Side-chain swaps in a nanobody modelled against a Flavobacterium GldM C-terminal domain-containing protein

The starting design is a 124-residue nanobody (VHH) that sits mainly on the β-strands of its target, a Flavobacterium protein annotated as containing the C-terminal domain of gliding motility-associated protein GldM. All structures and binding changes described here come from a computational model, and none is measured.

Target sequence: MKRILYIFLCLPLLHFSQKKDCIYDFEEKTDSTYIKATNGKLMYEKVFGNSKEFIQFKLINNNGIPTLEFQQIQKSQDFIPVRCFNNKSKVILQLEDGKIISLISAVEDVCSNLTYIDSEKSNIRILNAYFLFTKTNYESLKKSRITVMRVHYAGESKDYIISDELQSEILNERVKPSLYFIENLECIE

Starting nanobody: QVQLQESGGGLVQAGGSLRLSCAASGRTGTLFAMGWFRQAPGKEREFVAAVILSVGITYYADSVKGRFTISRDNAKNTVFLQMNSLKPEDTAVYYCAGRVLPDPLRSVEDADYWGKGTQVTVSS

Numbering is sequential along each chain and follows no antibody scheme. In CDR1, binder Arg27 pairs with target Glu28, while binder Phe32 rests on target Gln71, Ile73 and Ile126. CDR2 covers target Phe54, Ile73, Lys75 and Ile117, and CDR3 lies across target Asn113, Thr115, Ile124, Ile126 and Asn128. The framework meets a helical stretch of the target, Asp118 to Glu120. Each mutant carries one swap in the binder and is compared with the parent, meaning the best design up to that point.

1. R106Y replaces a CDR3 arginine that packs against target Thr115 and Ile117 and hydrogen-bonds to the backbone of target Tyr116. Scored against the parent, the mutant is predicted to bind better. The tyrosine keeps the Ile117 contact and bonds instead to the backbone of target Asp118. Binder Tyr59 gains target Ile124, and binder Asp62 no longer sits near the like charge of Asp118, although binder Lys65 loses its salt bridge to target Glu120. A ring with a hydroxyl tip probably suits this mix of hydrophobic surface and exposed backbone. R106Y is carried forward.

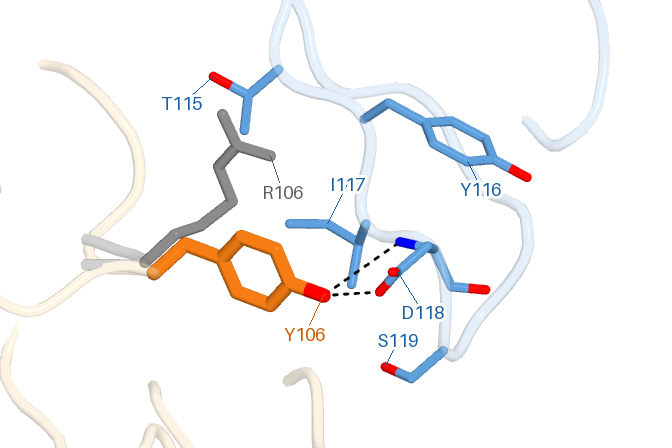
R106Y beside target Thr115, Tyr116, Ile117 and Asp118, with the old side chain in gray, the new one in orange and target residues in blue. Dashes in these pictures mark polar contacts in a single prediction; the text counts only contacts that most of the models share.

2. F32N puts a small amide in place of the CDR1 ring, which in this parent lies on target Ile73 and Ile126. The predicted strength of binding stays about the same. Asn32 gives up both contacts but hydrogen-bonds to target Gln71, and binder Ile52 picks up Ile126. These gains may offset the lost packing, though several other contacts also shift. The parent is retained.

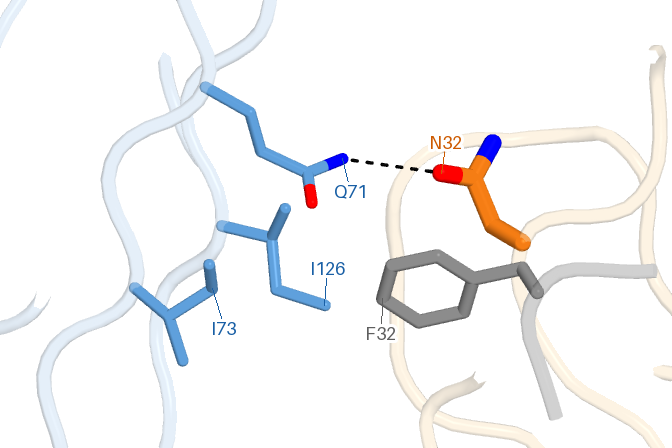
F32N with target Gln71, Ile73 and Ile126.

3. R27L removes a CDR1 arginine that touches target Phe26 and forms a salt bridge with target Glu28. The mutant is expected to bind about as tightly as the parent. Leu27 makes no lasting contact with the target, which suggests that the ion pair adds little, as is common when water competes for both charges. The swap is not adopted.

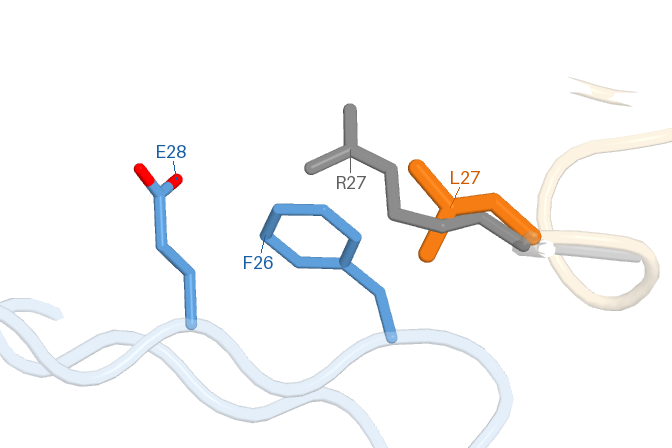
R27L with target Phe26 and Glu28.

4. S54I enlarges a CDR2 serine that, in this parent, only grazes target Gln56, Gln71, Ile73 and Leu171. Its modelled binding is judged far worse. The mutant cannot be placed reliably on the target, so no new contacts can be described. A branched hydrocarbon may be too bulky here, and it offers no hydrogen bond to the nearby glutamines. Ser54 stays.

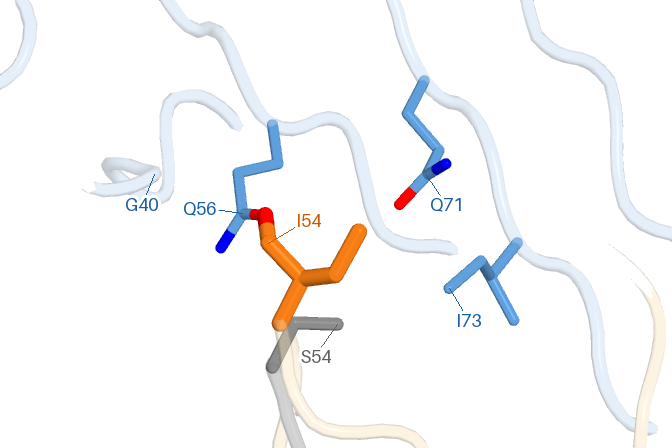
S54I with target Gln56, Gln71 and Ile73.

5. P102F exchanges a CDR3 proline resting on target Asn128 for a large aromatic residue. Predicted binding weakens sharply, and the model finds no convincing arrangement of the complex. The ring may not fit, or the loop may depend on the backbone restraint that proline supplies. The parent is unchanged.

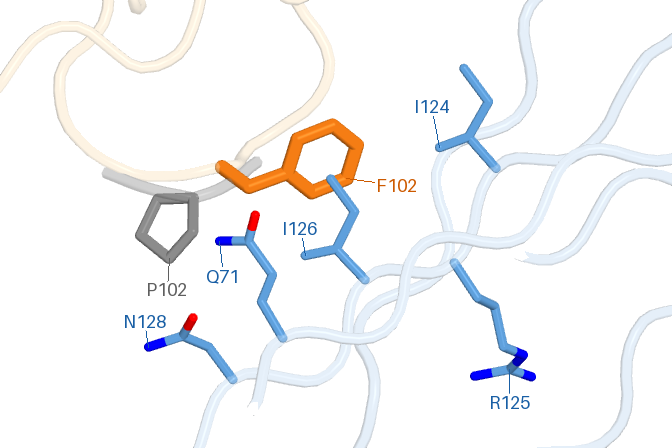
P102F laid onto the parent's pose, with target Gln71, Ile124, Ile126 and Asn128.

6. Y59G strips the side chain from a CDR2 tyrosine that lies against target Ile117, Glu120 and Ile124. The mutant is expected to bind far less tightly, and its position on the target becomes uncertain. The likely cause is the loss of a broad ring covering the isoleucines, perhaps compounded by the flexibility of glycine. Tyr59 is kept.

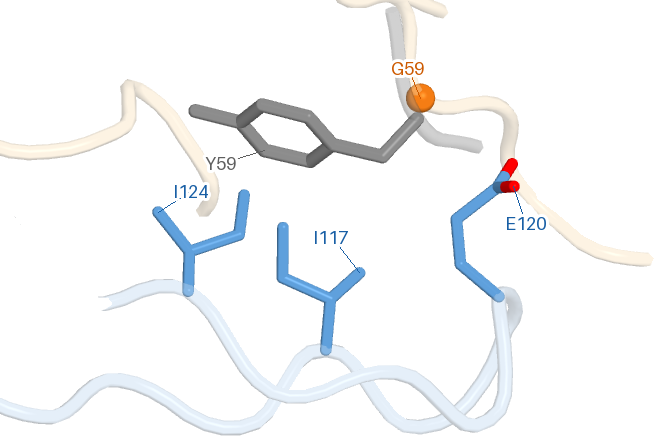
Y59G with target Ile117, Glu120 and Ile124.

7. G29S adds a small polar side chain to a CDR1 glycine that only brushes target Asp25 and Lys58. In the computed comparison, the mutant binds worse than the parent. Ser29 packs against Asp25 and hydrogen-bonds to its backbone, so the contacts do not explain the decline. The loop might need a conformation that glycine adopts more easily. The swap is dropped.

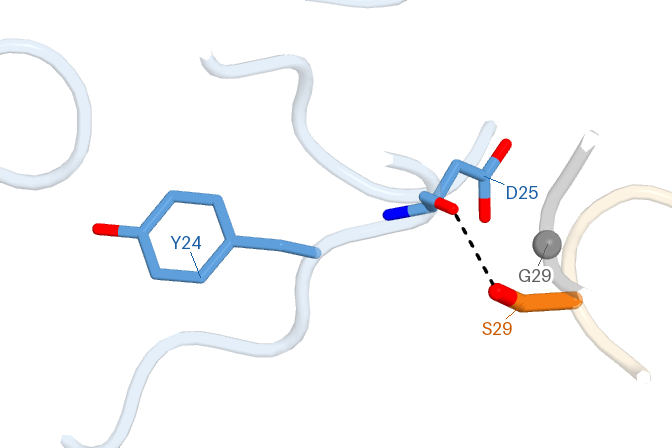
G29S with target Tyr24 and Asp25.

8. Y106K returns a positive charge to the position where tyrosine packs against target Ile117 and bonds to the backbone of target Asp118. The predicted strength of binding shrinks. Lys106 still touches Ile117 but bonds to the backbone of target Tyr116, as the original arginine did, and binder Asp62 is again close to Asp118. Both flexible cations thus rank below tyrosine, possibly because the ring covers Ile117 better and helps keep the aspartates apart. Tyr106 remains.

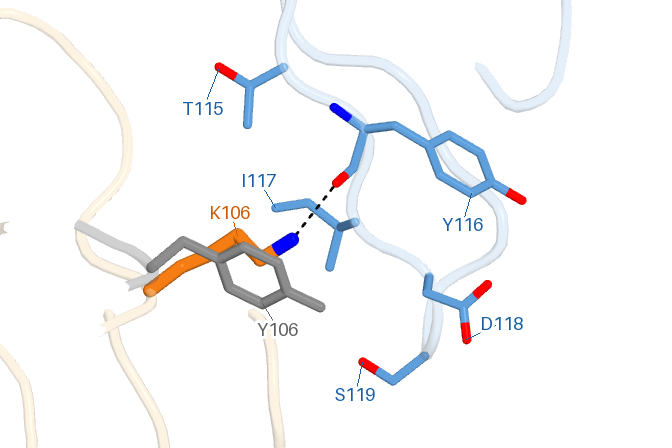
Y106K with target Tyr116, Ile117 and Asp118.

9. I57M substitutes an unbranched chain for a CDR2 isoleucine in contact with target Phe54 and Lys75. The binder is expected to hold less tightly. Met57 keeps those partners and also reaches target Ile73, but binder Phe32 loses Ile73 and binder Thr58 loses its backbone hydrogen bond to Lys75. Binder Asp62 also moves near target Asp118. The longer side chain seems to gain its contact at its neighbours' expense, and it is not kept.

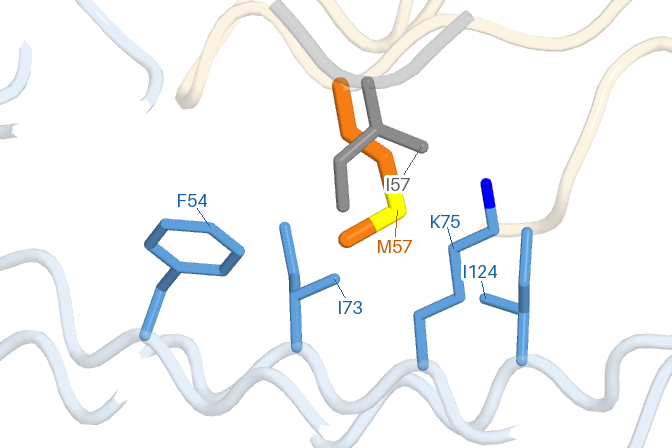
I57M with target Phe54, Ile73 and Lys75.

10. G56L places a hydrophobic side chain on a CDR2 glycine that makes only glancing contact with target Ile170. Against the parent, its predicted binding is better. Leu56 packs against Leu171 in a target loop, and binder Ser54 gains a hydrogen bond to target Gln56. The leucine probably buries hydrophobic surface that glycine left uncovered, with no existing contact sacrificed. The new parent carries R106Y and G56L.

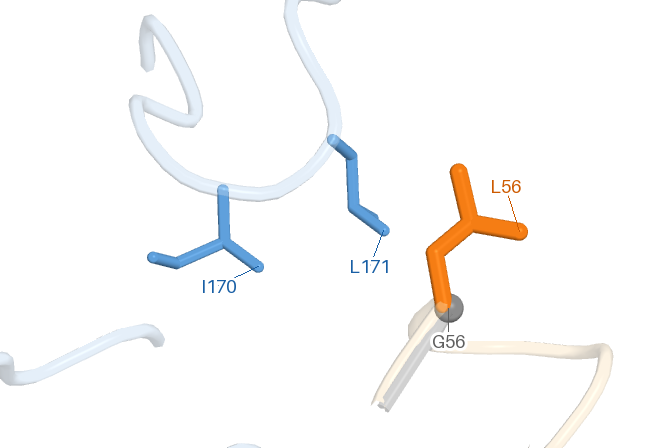
G56L with target Ile170 and Leu171.

11. V55M lengthens the adjacent CDR2 valine, which sits on target Phe54 and Ile73. Modelled binding falls steeply. Met55 retains both and adds target Leu42 and Gln56, yet binder Ser54 trades its hydrogen bond to Gln56 for one to target Gln71, and binder Ile57 and Thr58 lose their hold on target Lys75. The extra length likely pushes CDR2 out of its seat. Val55 is retained.

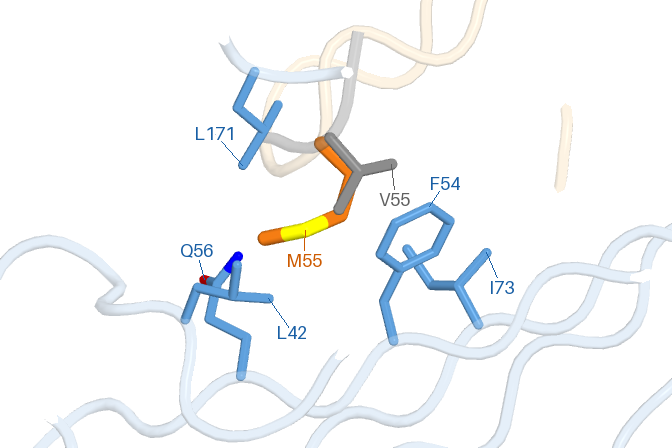
V55M with target Leu42, Phe54, Gln56 and Ile73.

12. P104T replaces a CDR3 proline lying on target Thr115, Ile124 and Ile126. The mutant is expected to bind more tightly. Thr104 gives up Ile126 but still packs against Thr115 and Ile124, and it now hydrogen-bonds to Thr115, which binder Tyr106 also comes to touch. Threonine appears to match this partly polar patch by adding a hydroxyl while remaining compact. P104T joins R106Y and G56L in the parent.

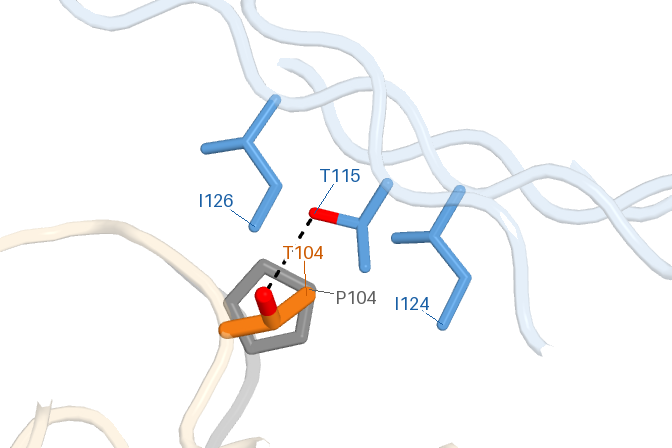
P104T with target Thr115, Ile124 and Ile126.

13. F32Y adds a hydroxyl to the CDR1 ring, which now contacts target Gln71, Ile73 and Ile126. Compared with the parent, the mutant is predicted to bind far worse. Tyr32 keeps only Ile126. Since asparagine was tolerated in an earlier parent, polarity alone is an unlikely cause; more probably the lengthened ring cannot sit as phenylalanine does. The swap is set aside.

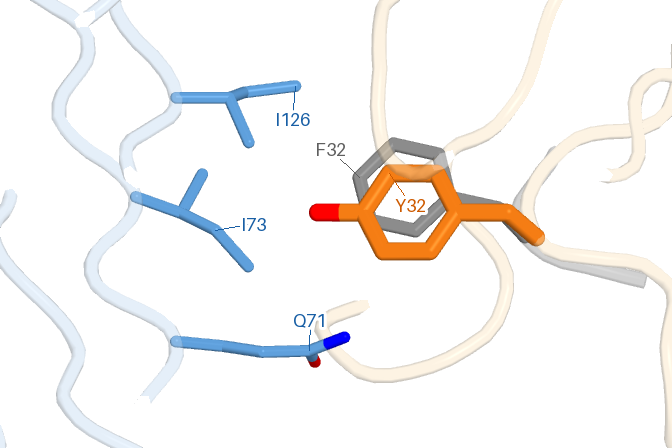
F32Y with target Gln71, Ile73 and Ile126.

14. P102E puts an acidic side chain in place of the proline on target Asn128. The computed strength of binding declines. Glu102 still packs against Asn128, adds a backbone hydrogen bond to it and forms a salt bridge with target Lys58, but it also approaches target Glu69. Repulsion may cancel those gains, and the decline with both glutamate and phenylalanine hints that the loop benefits from proline's rigidity. Pro102 stays.

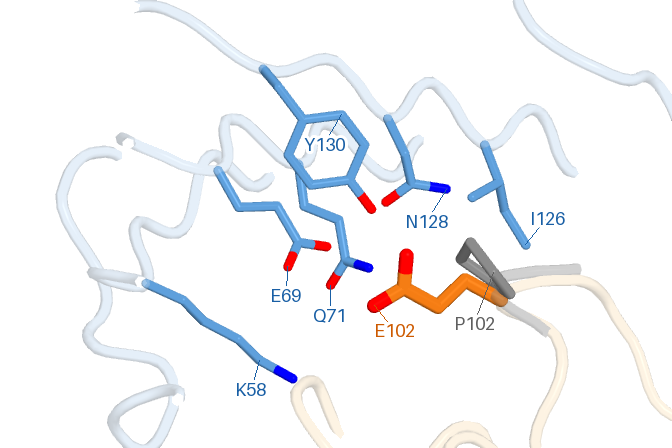
P102E with target Lys58, Glu69 and Asn128.

15. F32L exchanges the ring on target Gln71, Ile73 and Ile126 for a smaller aliphatic group. The binder is expected to hold far less tightly. Leu32 reaches only Ile126. Despite some gains elsewhere, binder Thr30 loses target Phe26, and the hydrogen bonds from binder Ser54 to target Gln56 and from binder Thr58 to target Lys75 disappear. Leucine apparently supplies neither the span of phenylalanine nor the compensating bond of asparagine. The parent stands.

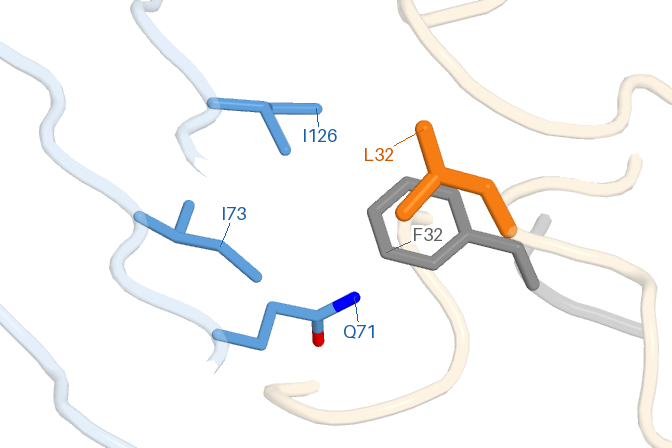
F32L with target Gln71, Ile73 and Ile126.

16. F32V sets a short, β-branched residue in place of the same ring on target Gln71, Ile73 and Ile126. Its modelled binding is judged far worse than the parent's. Val32 also touches only Ile126, and the neighbouring contacts lost with leucine are lost again. A new bond from binder Thr28 to the backbone of target Asp25 does not make up for this. Hydrophobicity without the right shape seems insufficient, and Phe32 is kept.

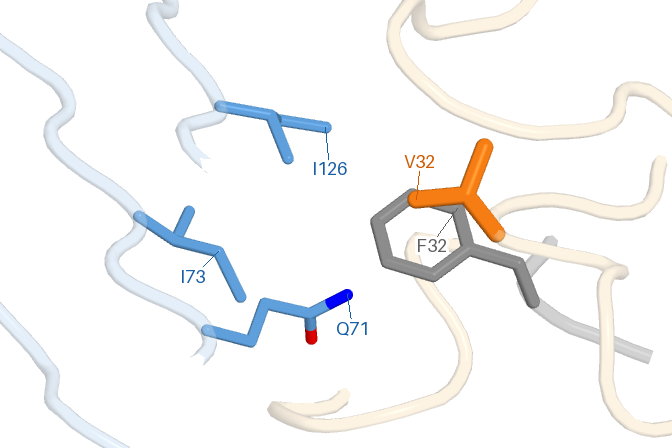
F32V with target Gln71, Ile73 and Ile126.

17. T104F introduces a ring where threonine hydrogen-bonds to target Thr115 and packs against it and target Ile124. Predicted binding drops substantially. Phe104 touches Thr115, Ile124 and Ile126, as proline did, but lacks the hydrogen bond. Binder Tyr59 loses Ile124, binder Asp103 stops packing against target Asn113, and binder Asp62 nears target Asp118. The ring probably crowds a site suited to a compact residue. Thr104 remains.

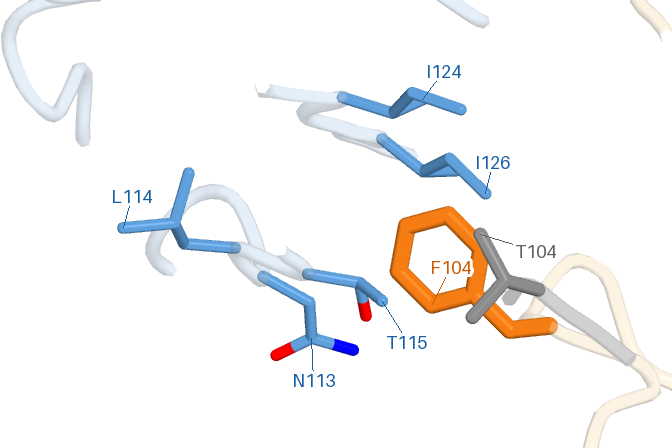
T104F with target Asn113, Thr115, Ile124 and Ile126.

18. V55I extends the valine on target Phe54 and Ile73 by one carbon. The mutant is expected to bind less tightly. Ile55 keeps both contacts and, like methionine, reaches target Gln56. The penalty is milder than with methionine, consistent with a site that valine already fills and where added bulk presses on the polar glutamine. The swap is not carried forward.

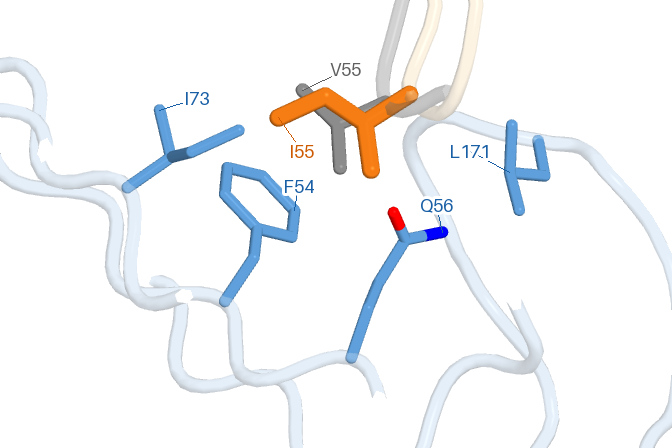
V55I with target Phe54, Gln56 and Ile73.

The best design is mutant 12, which combines R106Y, G56L and P104T. It is predicted to bind far better than the starting nanobody, and its interface is modelled with confidence.

Final nanobody: QVQLQESGGGLVQAGGSLRLSCAASGRTGTLFAMGWFRQAPGKEREFVAAVILSVLITYYADSVKGRFTISRDNAKNTVFLQMNSLKPEDTAVYYCAGRVLPDTLYSVEDADYWGKGTQVTVSS

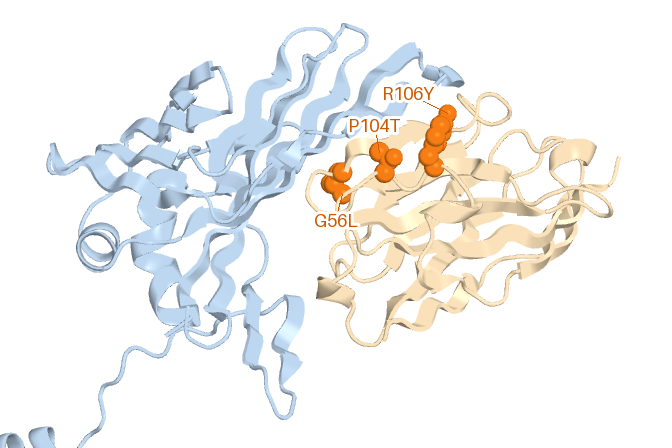
The final complex, with the target in pale blue, the binder in pale orange and the side chains that differ from the start as orange spheres.

The predictions favor a binder that covers the target's hydrophobic strand surface with closely sized side chains. In CDR2, this means valine at 55 on target Phe54 and Ile73, isoleucine at 57 on target Phe54 and Lys75, and tyrosine at 59 across target Ile117 and Ile124. A hydrophobic residue at binder position 56 extends the interface to target Leu171, while a small polar serine at 54 bonds to target Gln56. In CDR3, the preferences are proline at 102 against target Asn128, a compact hydrogen-bonding threonine at 104 on target Thr115, and tyrosine rather than a cation at 106 on target Ile117. In CDR1, phenylalanine at 32 spans target Gln71, Ile73 and Ile126; only asparagine matched it, and that was in an earlier parent.

The same predictions argue against added bulk at binder positions 54, 55, 102 and 104, methionine at 57, serine for the glycine at 29, and removal of the ring at 59. Tyrosine, leucine and valine are poor substitutes at 32, and acidic groups near target Glu69 or Asp118 warrant caution. The salt bridge from binder Arg27 appears dispensable. On this surface, a new contact seems most useful when it leaves the neighbouring packing and hydrogen bonds in place.